User: The target is a bacterial cupin domain-containing protein: MPRQRQGMTCGKGQPWETSMTGRFTSSSEVRREALPWGTLAWFSSPADTGARSLVVLEVDLKPEAGHAFHKHPSQEEVIYVIEGEVEQWVDQEKRMLVPGDSAFIGPDVVHASFNAGKGDAKLLAILSPAIGEEGYELVDVEGVEPWASIR
The starting design is a 72-residue minibinder: QRLFSAGDPAGQEYFQRYLHRKIRRLARNFANVEDFQRALRYVERRYGKYFASSEDAQRFLRRALEEFRAAQ

Predicted complex (target, then binder):
Amino acid sequence: MPRQRQGMTCGKGQPWETSMTGRFTSSSEVRREALPWGTLAWFSSPADTGARSLVVLEVDLKPEAGHAFHKHPSQEEVIYVIEGEVEQWVDQEKRMLVPGDSAFIGPDVVHASFNAGKGDAKLLAILSPAIGEEGYELVDVEGVEPWASIR
Amino acid sequence: QRLFSAGDPAGQEYFQRYLHRKIRRLARNFANVEDFQRALRYVERRYGKYFASSEDAQRFLRRALEEFRAAQ
């Protein structure tokens, strides 16, 4: 069966009149980025799929680890828990999330996700709009008060 | 290879590249060197265990501070 990796692109037409058809991304082929606290799997981004709006990451968090406090100035985000127990922060408020739970995070709102369990935790992060080639803009505030002291 | 093992040179290069990017994102929050130095001490406490030695960590953080000063 032939692979079809792109839709019609015109270069000079109206942006919404010419678009990429779509792409399949298998978990064995997805680009994975290793981090000290876990792994990002880039299922959708401008660089990986040609996405213009939706950025989709599967995030694995090691036990006792997490993606510390940060924000995305111009993007909305949904965090959806697939597996494990996640201590989810939105601004200065926290909730324990379990599989099937979600959090919505508005633009420029500081947030963090920490693995509260003894095994790996897995969540889906969905951001919009896509920004730049990587798909998101990230400002770290981990060393900034109140977040440097709040945990 | 263990990308964040203290004994792996390729892992150390990868980790330091990651941490450098993180510090640049963090630096945006600071207008003066003294406040940035305080934040770097926080970074050392949290991420210092991933360096091959305390000497490597100090060298890395000094370079980050010099870059911040040069960008002022």
What site does it cover?

Reply: A largely looped surface, with a hydrophobic patch at target A34, L35 and P36 and an acidic stretch around target D140 and E142. All structures and binding effects here are computed, not measured.

User: Could you help me understand how binder mutations L26K and A39R affect recognition?

Reply: Predicted recognition suffers greatly. L26 in helix 1 rests against target D140 and V141, while A39 in helix 2 grazes target G143. The variant cannot be placed reliably, perhaps because long, charged side chains fit poorly here.

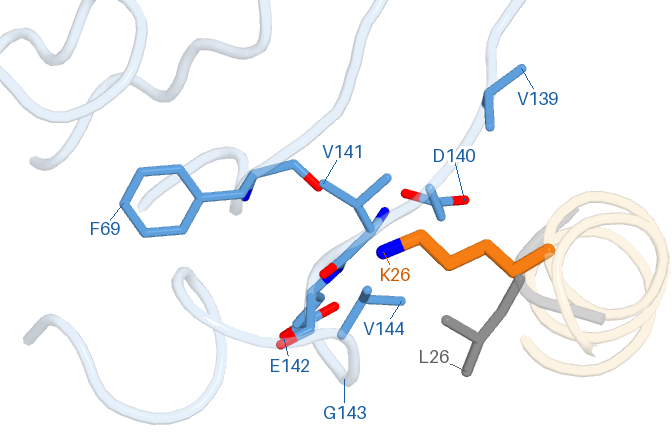
L26K overlaid on the earlier pose near target D140 and V141, with the old side chain gray, the new orange and target residues blue. The close-ups each come from a single predicted structure, whose polar contacts are dashed; the text follows the consensus of the predictions, so the two can differ.

User: Characterise the effect of K22Y, N29F and Y42R.

Reply: Very unfavourable, by prediction. In helix 1, K22 forms salt bridges with target D140 and E142, and N29 hydrogen-bonds to D140's backbone. Y42 in helix 2 lies against target E142, G143 and A148. No dependable pose remains, possibly because the incoming aromatics cannot reproduce those polar bonds.

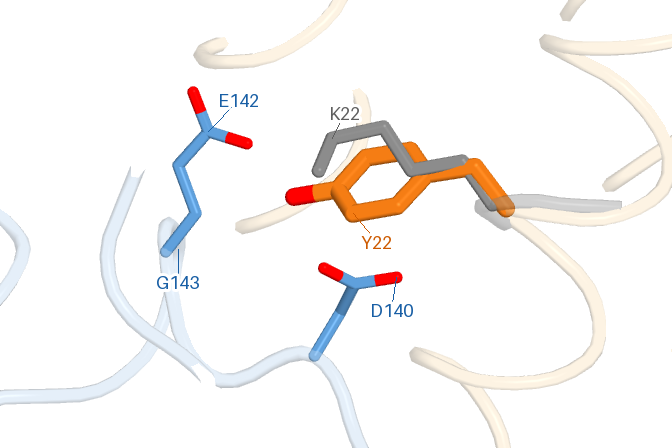
K22Y overlaid on the earlier pose near target D140 and E142.

User: Assess whether F4Y, Y47L and Y50N damage binding.

Reply: They do; modelled binding suffers severely. Loop residue F4 covers the hydrophobic patch, while in helix 2, Y47 hydrogen-bonds to target E142 and Y50 meets target P36. Leucine cannot make that hydrogen bond, but the variant's placement is too uncertain to assign blame.

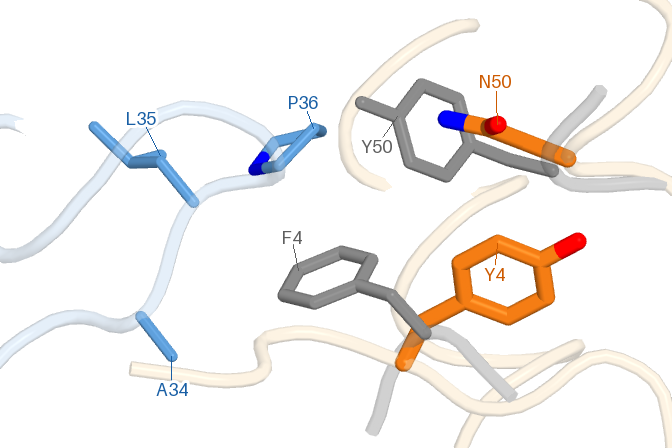
F4Y and Y50N overlaid on the earlier pose near target A34, L35 and P36.

User: How do Y14N and A39K affect recognition?

Reply: It is predicted to fall sharply. Y14 in helix 1 hydrogen-bonds to the backbone of target A34, and the variant finds no convincing pose. Lysine at binder position 39, like arginine earlier, may crowd target G143.

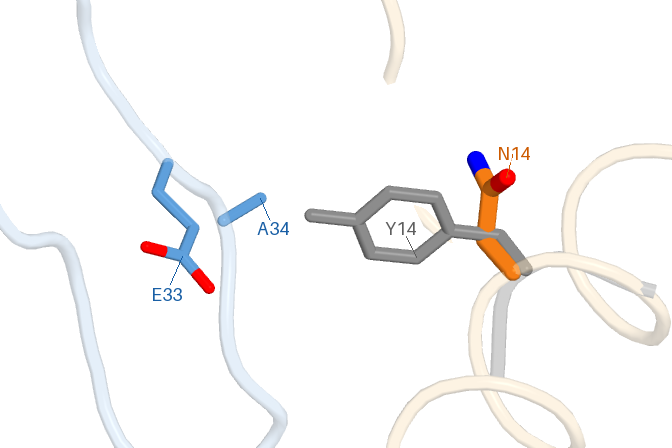
Y14N overlaid on the earlier pose near target E33 and A34.

User: Characterise Y14I, F15L and R28V.

Reply: Favourable: predicted binding improves, and these helix 1 mutations carry forward. I14 gives up the hydrogen bond and just brushes target A34. L15 grazes target P36, where F15 has no stable contact. V28 turns arginine's glancing touch into packing against target V139, plausibly a better hydrophobic match. Binder R25 also gains a salt bridge to target E134 and a backbone hydrogen bond to target D140.

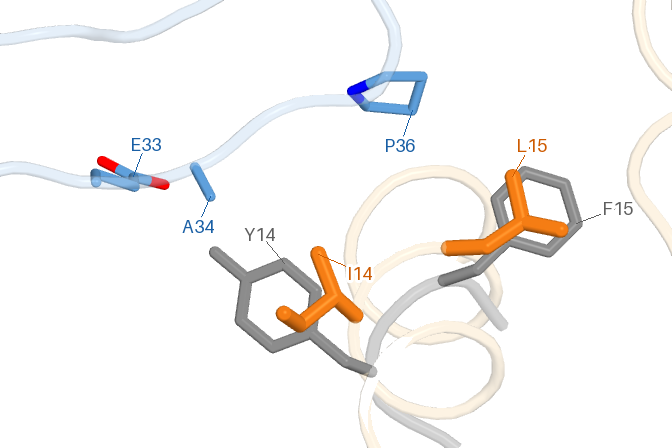
Y14I and F15L beside target E33, A34 and P36.

User: Do F4Y, R25V and Y42F damage binding?

Reply: They do; predicted binding falls far below the best design so far, with no trustworthy pose. Valine cannot keep R25's salt bridge from helix 1 to target E134. The hydroxyl added near target P36, or the one removed near target E142, may also matter.

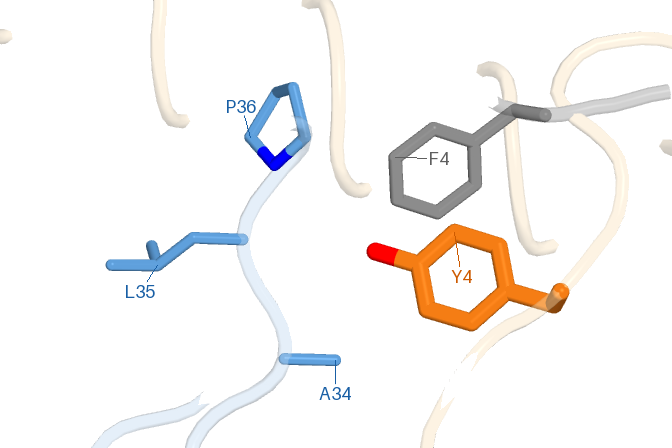
F4Y overlaid on the earlier pose near target L35 and P36.

User: What do L3A and Y42H do to recognition?

Reply: Modelled recognition improves, making this the best design so far. Loop residue A3 skims target A34, which L3 does not steadily reach. The smaller H42 ring stays against target G143 and A148 but eases off E142. Binder I14 now meets target L35, and F4 gains a backbone hydrogen bond to target K62, suggesting a better overall seating.

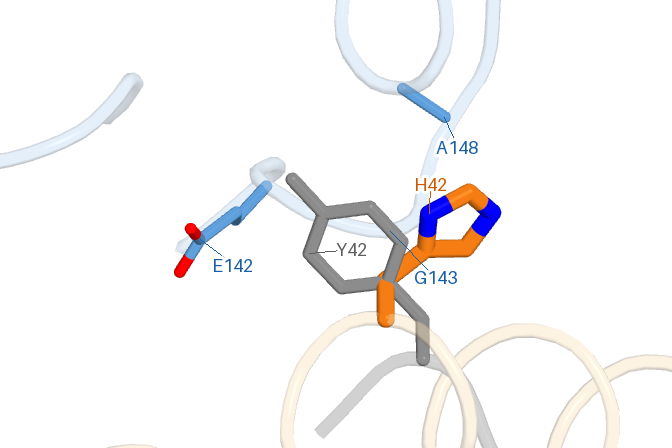
Y42H beside target E142, G143 and A148.

User: Characterise Y18W and R25K.

Reply: Strongly unfavourable for predicted binding. In helix 1, W18 still covers target L35, P36 and W37 but loses tyrosine's hydrogen bond to W37. K25 loses arginine's bonds to target E134 and D140 and scarcely reaches L138. Keeping aromaticity and charge is apparently not enough.

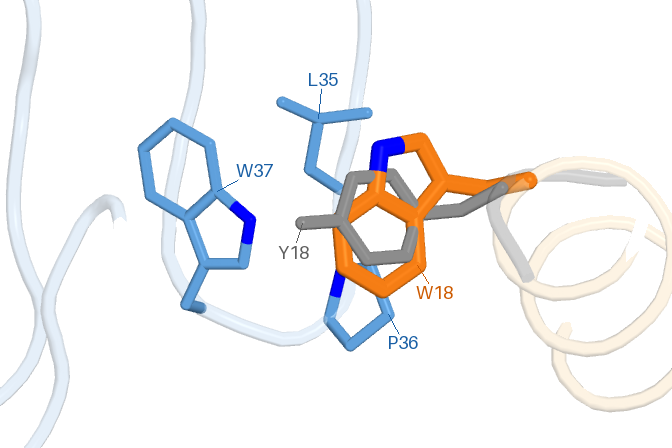
Y18W beside target L35, P36 and W37.

User: Assess whether I14Y, V28R and H42R damage binding.

Reply: They do; computed binding drops steeply. This step reverses earlier mutations facing target A34 and V139 and replaces the ring against target G143 and A148. Flexible arginine may suit that surface poorly, though the new contacts cannot be established.

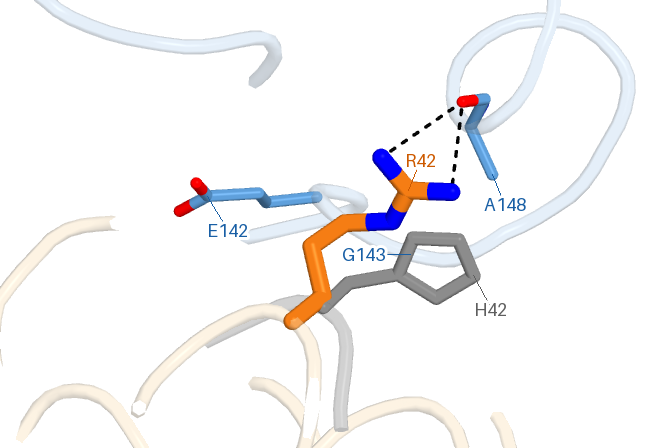
H42R beside target E142, G143 and A148.

User: How does recognition respond to I14E, L15F and R46M?

Reply: It suffers badly in the prediction. E14 abandons isoleucine's packing against target A34 and L35, while F15 keeps contact with target P36. In helix 2, M46 loses arginine's salt bridge to target E142. Adding charge at the hydrophobic patch and removing it at the acidic stretch could both hurt.

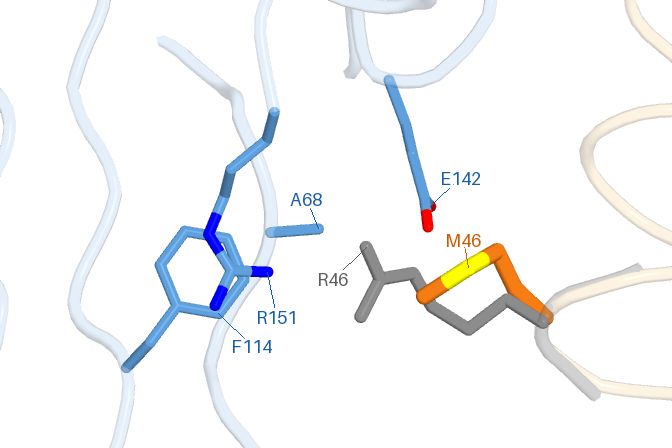
R46M beside target A68, F114, E142 and R151.

User: Characterise F4L, N32S and E44R.

Reply: Neutral: predicted binding is about the same, so none is kept. L4 retains target P36 but loses L35 and K62, suggesting some tolerance here. Binder positions 32, in a loop, and 44, in helix 2, make no lasting target contact before or after.

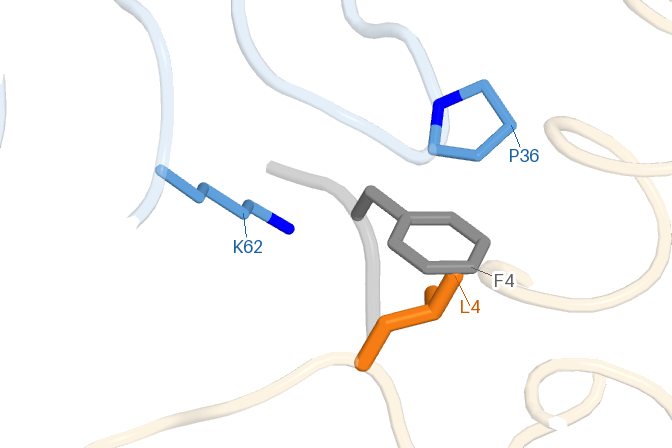
F4L near target P36 and K62, with the old binder overlaid on the new pose.

User: Do A31T and L61F damage binding?

Reply: They don't; predicted binding improves, and both join the best design so far. Neither loop position 31 nor position 61 in helix 3 steadily touches the target in either form. Binder R46 no longer sits near the like-charged target R151, but direct contacts don't explain the gain.

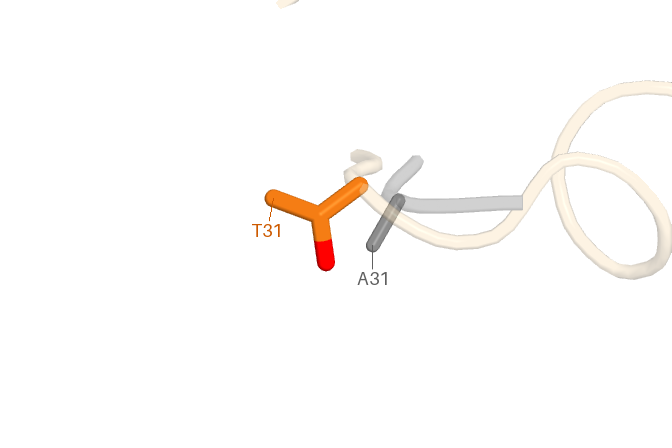
A31T, with no target residue close enough to draw.

User: Help me understand how L15Y, N29I and A39S affect recognition.

Reply: Modelled recognition suffers greatly. Y15 keeps contact with target P36, I29 trades the hydrogen bond to target D140 for packing against V144, and S39 adds a hydrogen bond to target G143's backbone. The pose shifts and binder R25 loses its bonds to target E134 and D140, losses that probably outweigh the additions.

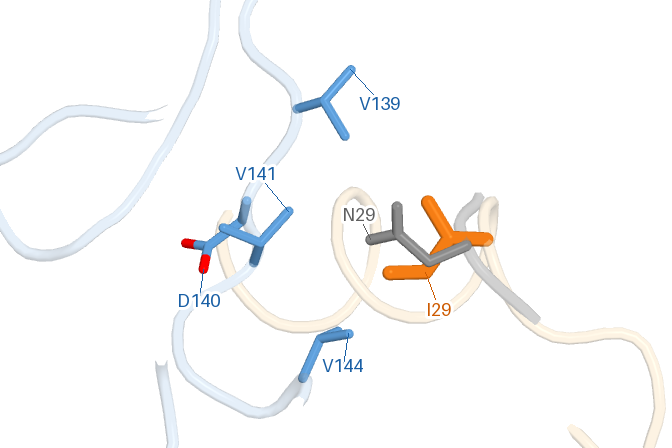
N29I beside target D140, V141 and V144.

User: Characterise A10E and Q37E.

Reply: Neutral: expected binding is essentially unaltered, and neither is kept. These positions, in helices 1 and 2, have no persistent target contact with or without the added charge.

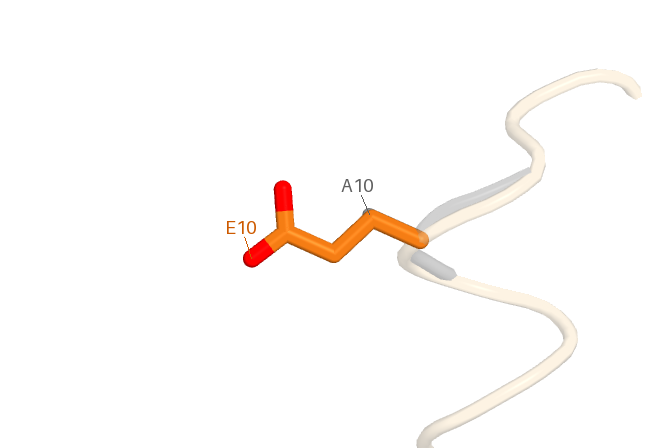
A10E, with no target residue close enough to draw.

User: Assess whether A6P and R38K damage binding.

Reply: They don't; predicted binding is stable, and the best design so far stands. Loop position 6 and position 38 in helix 2 remain without a steady target partner.

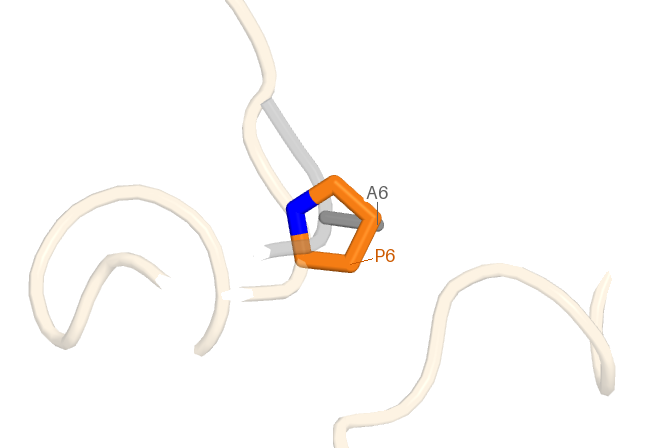
A6P, with no target residue close enough to draw.

User: How do I14Y and E44R affect recognition?

Reply: Predicted recognition worsens sharply. Y14 regains the hydrogen bond to target A34 but gives up packing against A34 and L35. R44 makes no stable target contact and appears in an earlier neutral step, so I14Y is the likelier cause.

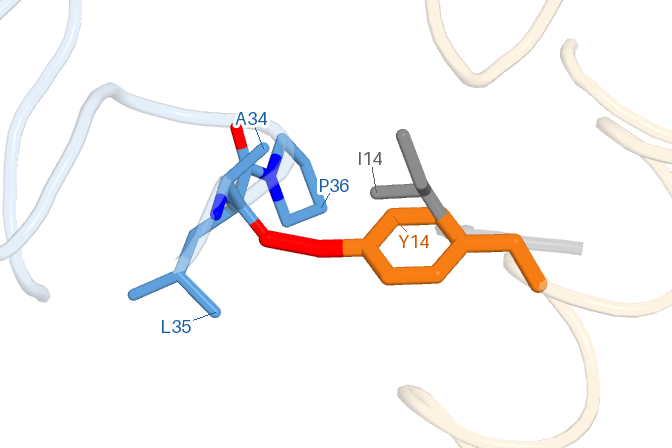
I14Y beside target A34, L35 and P36.

User: Which design is best overall?

Reply: The one carrying L3A, Y14I, F15L, R28V, A31T, Y42H and L61F, predicted to bind far better than the start through a confidently modelled interface: QRAFSAGDPAGQEILQRYLHRKIRRLAVNFTNVEDFQRALRHVERRYGKYFASSEDAQRFFRRALEEFRAAQ

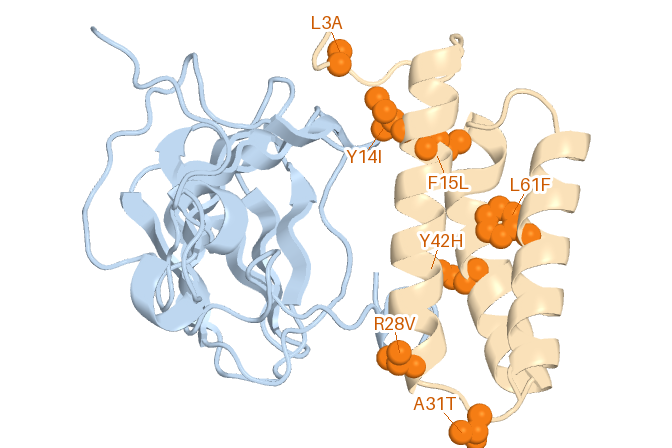
The final complex, with the target pale blue, the binder pale orange and mutated side chains as orange spheres.

User: What does this target want from a binder?

Reply: The predictions favour hydrophobic cover for target A34, L35 and P36 from binder F4, I14, L15 and Y18, whose hydroxyl can also bond to target W37. They favour positive charges facing the acids: binder R21 at target E33, R25 at E134, K22 at D140 and E142, and R46 at E142, supported by hydrogen bonds from binder N29 and Y47. Along target V139 to A148, they favour nonpolar binder L26, V28 and F30, a small A39 and a compact H42 ring.

They argue against tyrosine or glutamate at binder position 14, long positive side chains at 26, 39 or 42, and giving up the salt bridges. Every step combines mutations, so these individual preferences remain inferences.